# Designing an antibody Fv against a halobacterial homeodomain-like protein

The target was a homeodomain-like domain-containing protein from Halobacteria.

Target sequence: MVMKNNQRGLLVKHLSSDELDRAIADAQKADETHLVRRLCYVKNLYAGDTREEAGDRVGISPSTTRRWAQAWNEVLY

Its binding site was largely helical, combining a hydrophobic patch (L35, L39, V42, W68, A71, W72) with basic residues (R38, R66, R67), the acidic E74, and P62 and S63. The binder was an antibody Fv, whose heavy chain (HC) and light chain (LC) are each numbered sequentially.

Starting binder: VH: EVQLQQSGAELVKPGASVKLSCTASGFTITDYIMHWVKQRPEQGLEWIGRIETEYGDIKYDPKFQGKATITADTSSNAAYLQLSSLTSEDTAVYFCAREDLALDYWGQGTLVTVSS VL: DIVLTQSPASLAVSLGQRATISCRASESLVVFLVLMLHWYQQKPGQPPKLLIYRGSKLESGIPTRFSGSGSRTDFTLTINPVEADDVATYYCQQNETDPLAFGGGTKLEIK

Nothing was tested at the bench; all structures and effects on binding were computed. Each variant was compared with the parent sequence, meaning the best design up to that point.

## 1. LC F32T, V34M and R54G

Incorporating LC F32T, V34M and R54G was predicted to leave affinity about the same, and the parent sequence was kept. In CDR-L1, LC F32 had covered the target's hydrophobic patch. The smaller threonine reached only target H34, L35 and R38, hydrogen bonding to the arginine. LC M34 packed against target E74 instead of A71, and glycine removed the LC R54 salt bridge to E74. The pose shifted and new HC contacts formed with target R66 and R67, perhaps offsetting the losses.

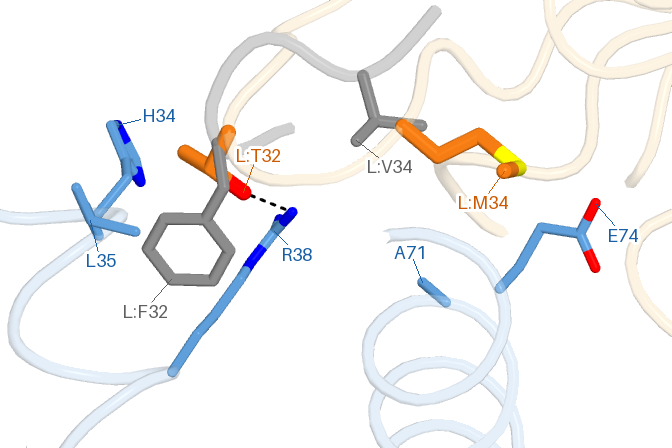
LC F32T and V34M near target L35, R38, A71 and E74, with the old binder laid onto the new pose (old side chains gray, new ones orange, target residues blue). These views use one predicted model apiece and draw its polar contacts as dashes; the text follows the consensus of the predictions, so the two can differ.

## 2. LC V31I

Predicted binding strength for the LC V31I variant seemed level with that of the parent sequence, which was retained. Valine and isoleucine both packed against target R38, W68 and A71. The extra carbon appeared to fit without finding a new partner.

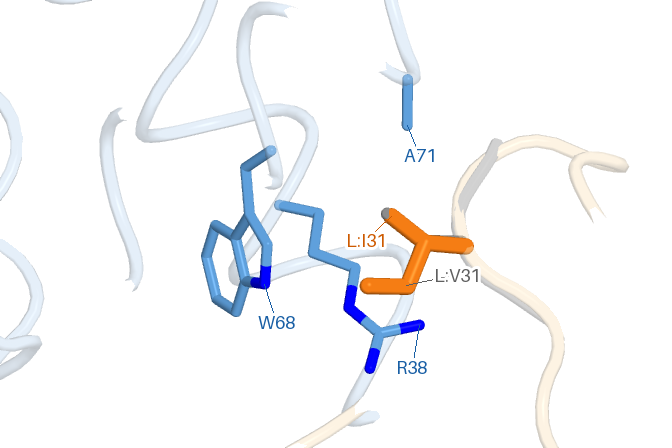
LC V31I beside target R38, W68 and A71.

## 3. HC D57Y, HC L101Y and LC L100V

With the parent sequence as the baseline, HC D57Y, HC L101Y and LC L100V sharply lowered predicted affinity and were discarded. HC D57 in CDR-H2 had packed against target P62 and hydrogen bonded to the backbone and side chain of S63. HC L101 had rested on target Q70, while LC L100 only grazed R67. The variant could not be placed reliably. Bulky tyrosines may have disrupted the fit, but no single mutation could be blamed.

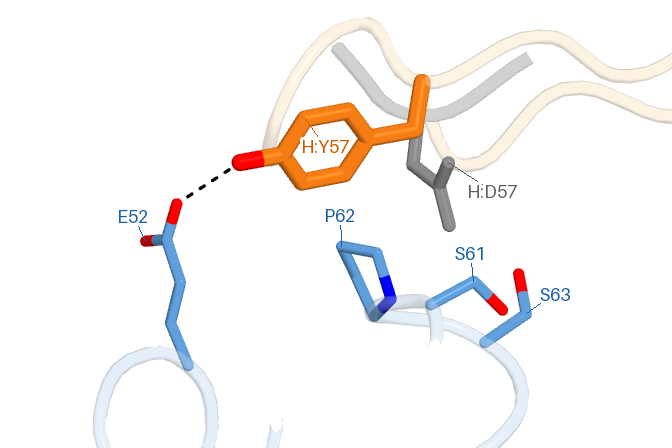
HC D57Y near target E52, S61, P62 and S63.

## 4. LC D98E and L100F

LC D98E and L100F, within CDR-L3, favored binding in the model, and this variant became the parent sequence. The longer acid at LC 98 preserved the salt bridge to target R67, and phenylalanine packed against that arginine where leucine had hardly reached it. Aromatic rings pair well with arginine's flat, charged end, so the combination plausibly suited R67, although the mutations were not separated here. A salt bridge from HC E54 to target R51 was lost.

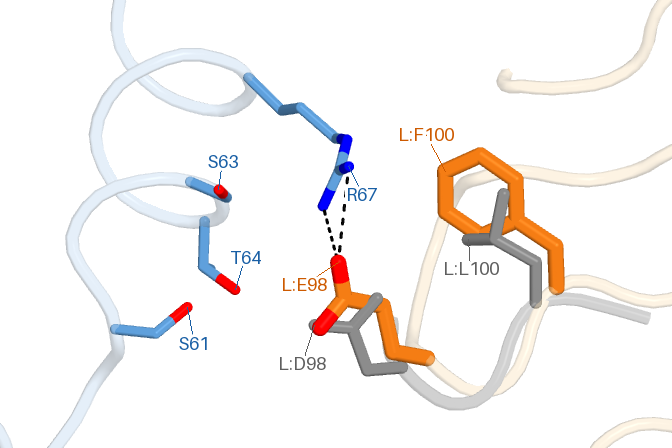
LC D98E and L100F near target S61, S63, T64 and R67.

## 5. LC F32Y

Incorporating LC F32Y was expected to reduce affinity, so phenylalanine stayed. Tyrosine kept most of the hydrophobic packing and hydrogen bonded to the backbone of target R38, but lost contact with L35. The new bond may not have repaid the cost of fitting a hydroxyl into nonpolar surroundings.

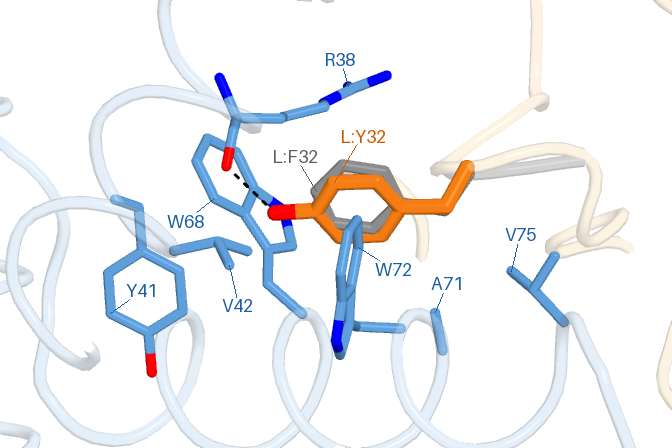
LC F32Y among target R38, V42, W68, A71 and W72.

## 6. HC T30W and LC F32A

For the HC T30W and LC F32A variant, predicted binding seemed far weaker than for the parent sequence, and neither mutation was kept. HC T30 in CDR-H1 had only brushed target R8, whereas LC F32 had packed extensively on the hydrophobic patch. No dependable pose emerged. Removing the ring was a plausible cause, but the threonine in variant 1 had been tolerated, and the bulky tryptophan could also have contributed.

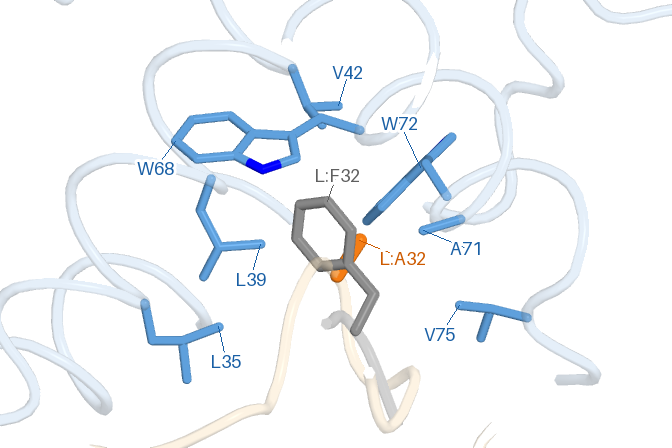
LC F32A facing target L35, L39, V42, W68 and W72.

## 7. HC E99Y and LC V34T

Relative to the parent sequence, HC E99Y and LC V34T greatly lowered computed affinity and were dropped. HC E99 in CDR-H3 had formed a salt bridge with target R67, and LC V34 had packed against A71. The mutations removed a complementary charge and made a nonpolar contact more polar. Either could have mattered, and the pose was too uncertain to tell.

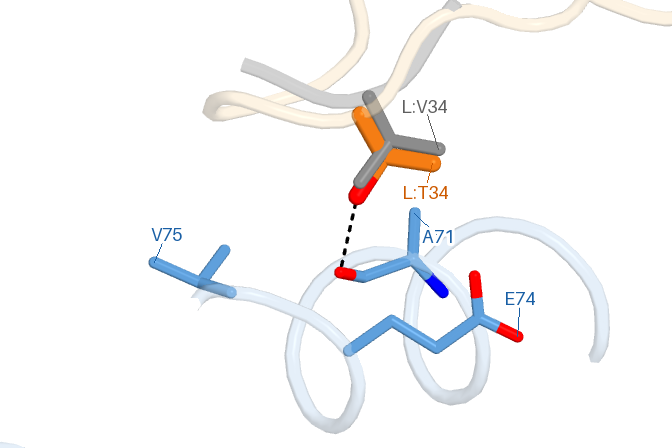
LC V34T near target A71, E74 and V75.

## 8. HC E52Y

HC E52Y, within CDR-H2, was predicted to favor binding and was carried forward. The glutamate had formed salt bridges with target R51 and R66 and hydrogen bonds with S63. Tyrosine instead packed against target P62, S63 and R66, while HC D100 gained a salt bridge to R66. The ring probably suited the proline and arginine surfaces, with another acid taking over the charge pairing. Exposed salt bridges compete with water, so giving one up can cost little.

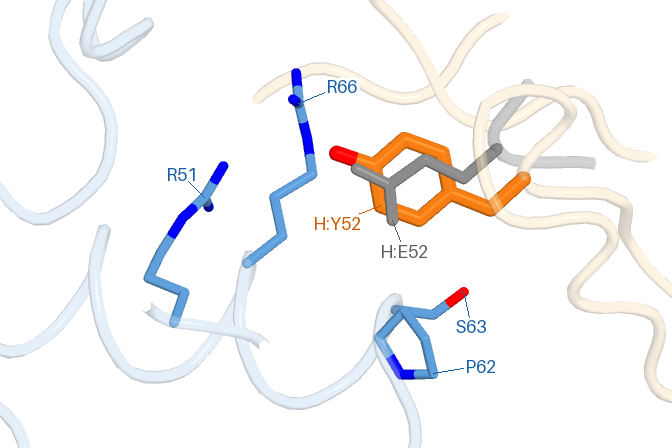
HC E52Y near target R51, P62, S63 and R66.

## 9. LC V30P

Incorporating LC V30P was predicted to reduce affinity severely, and valine was retained. LC V30 had hydrogen bonded to target R38 through its backbone, whereas proline made no lasting contact. The pose shifted, LC V31 left target R38 and W68, and HC D100 lost its bridge to R66. LC L33 gained packing on target W72. Proline restricts backbone geometry and probably reshaped CDR-L1, so the effect spread beyond one residue.

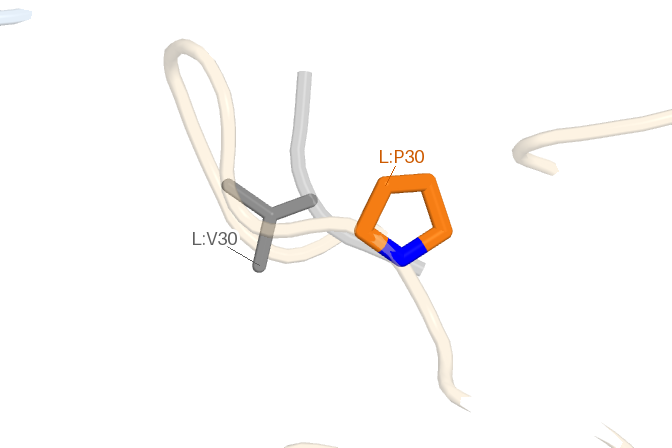
LC V30P, with no target residue close enough to be drawn.

## 10. LC V31I and K57R

Modelled binding strength for the LC V31I and K57R variant seemed comparable to that of the parent sequence, which stood. Isoleucine again kept valine's partners. In CDR-L2, arginine formed a salt bridge to target E74 where lysine had made no stable contact. LC R54 already paired with that glutamate, which may explain why another bridge added little.

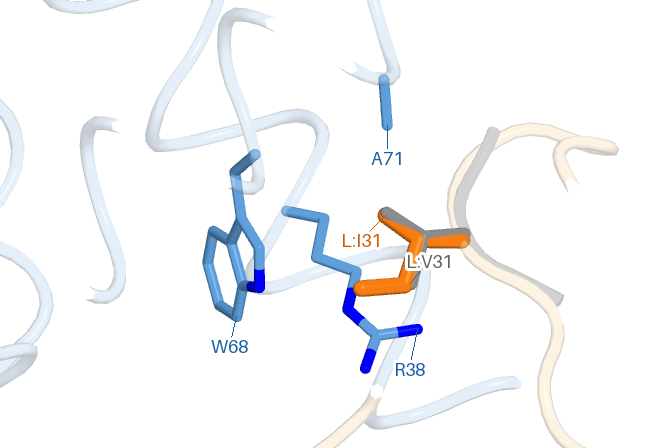
LC V31I against target R38, W68 and A71.

## 11. HC Y52W, LC V31W and LC R54Q

Against the parent sequence, HC Y52W, LC V31W and LC R54Q lowered expected affinity by a wide margin and were rejected. HC Y52 had packed on target P62, S63 and R66, LC V31 on R38, W68 and A71, and LC R54 had paired with E74. The model found no convincing pose. The tryptophans may have been too large, and glutamine removed a charge, but their effects could not be separated.

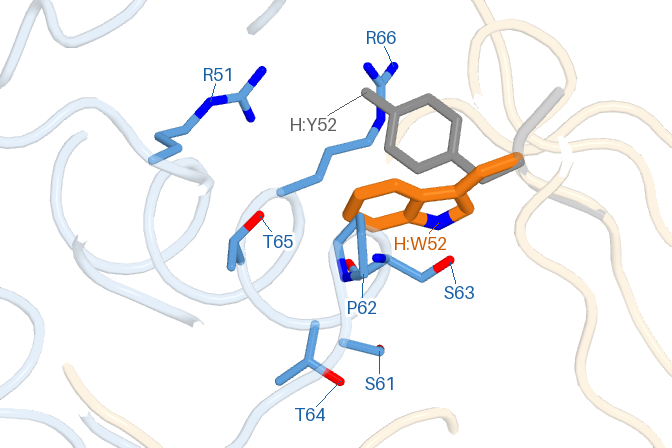
HC Y52W near target P62, S63 and R66, with the variant laid onto the earlier design's pose.

## 12. LC N95D

LC N95D, within CDR-L3, had a roughly neutral influence on predicted binding and was not adopted. Like asparagine, aspartate only skirted target R67. An acid might seem attractive there, but it formed no salt bridge, and HC E99 and LC E98 already served that arginine.

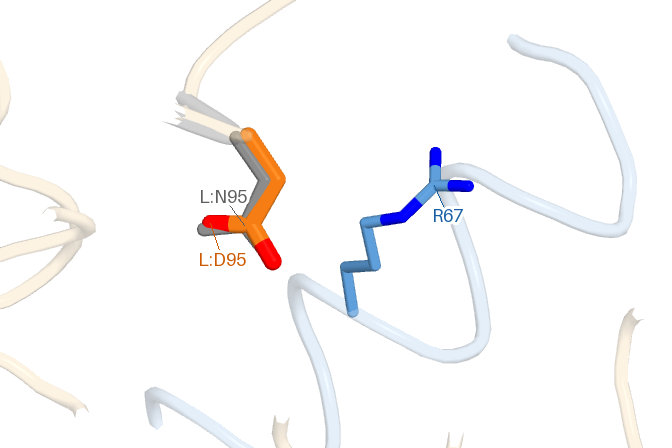
LC N95D near target R67.

## 13. LC V31I, L33E and K57R

Incorporating LC V31I, L33E and K57R was predicted to boost affinity, and all three entered the parent sequence. LC I31 kept the existing packing, and LC R57 bridged to target E74. LC L33 had packed on target V75, which glutamate scarcely contacted. Because the other two mutations had been neutral together in variant 10, L33E appeared to make the difference, at least in their company. The contacts did not explain why.

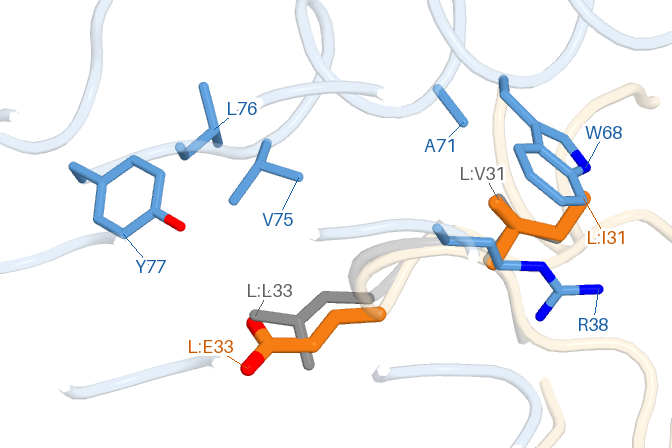
LC V31I and L33E near target R38, W68, A71 and V75.

## 14. LC R57K

Computed binding strength for the LC R57K variant seemed level with that of the parent sequence, so arginine remained. Restoring lysine removed this position's salt bridge to target E74. As in variant 10, that bridge appeared to matter little.

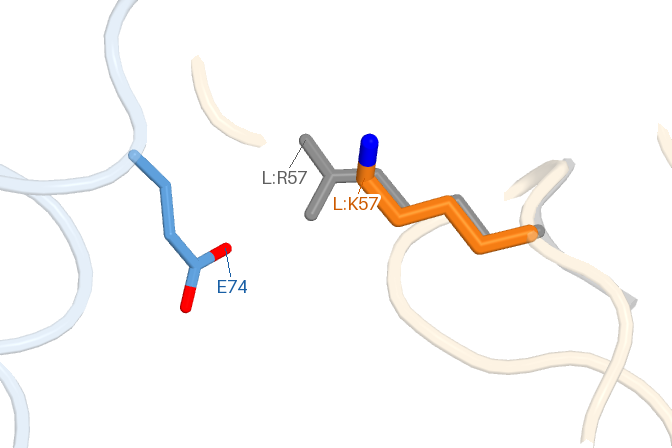
LC R57K near target E74.

## 15. LC F32L and F100L

With the parent sequence as the baseline, LC F32L and F100L steeply lowered predicted affinity and were not kept. Leucine at LC 32 still packed on target R38 and W72 but lost L35, L39, V42 and A71. Leucine at LC 100 again only grazed target R67. Hydrophobicity alone apparently could not replace the reach of these rings, though each mutation's share was unknown.

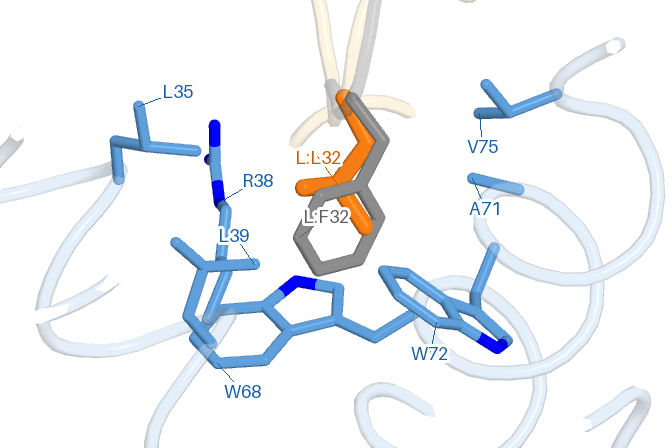
LC F32L near target L35, R38, L39, A71 and W72.

## 16. What the predictions favored

The best design was variant 13, which carried HC E52Y and LC V31I, L33E, K57R, D98E and L100F. It was predicted to bind far better than the starting binder, with a confidently modelled interface.

Final binder: VH: EVQLQQSGAELVKPGASVKLSCTASGFTITDYIMHWVKQRPEQGLEWIGRIYTEYGDIKYDPKFQGKATITADTSSNAAYLQLSSLTSEDTAVYFCAREDLALDYWGQGTLVTVSS VL: DIVLTQSPASLAVSLGQRATISCRASESLVIFEVLMLHWYQQKPGQPPKLLIYRGSRLESGIPTRFSGSGSRTDFTLTINPVEADDVATYYCQQNETEPFAFGGGTKLEIK

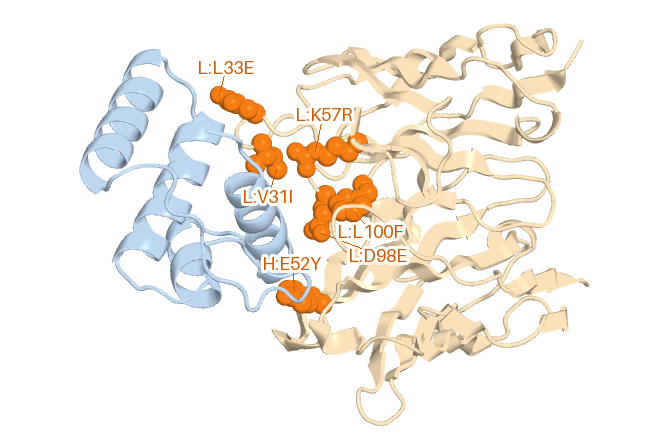
The final complex, with the target pale blue, the binder pale orange and the side chains that differ from the start as orange spheres.

The predictions favored aromatic rings of the right size at three places: phenylalanine at LC 32 on the hydrophobic patch, tyrosine at HC 52 against target P62 and R66, and phenylalanine at LC 100, introduced with LC E98, against R67. Valine or isoleucine suited LC 31, and glutamate was favored at LC 33 for unclear reasons.

Around these, the best model paired acids with target arginines: LC E96 with R38, HC D100 with R66, and HC E99 and LC E98 with R67. HC D57 hydrogen bonded to target S63, and LC R54 paired with E74. Further charges at LC 57 or LC 95 added little.

The predictions argued most directly against proline at LC 30 and tyrosine at LC 32. Shrinking LC 32 was risky, although threonine was tolerated in one combination with a shifted pose. Tryptophan at HC 30, HC 52 or LC 31, and tyrosine at HC 57, 99 or 101, appeared only in combinations with much weaker predicted binding, so they warranted caution without being individually ruled out.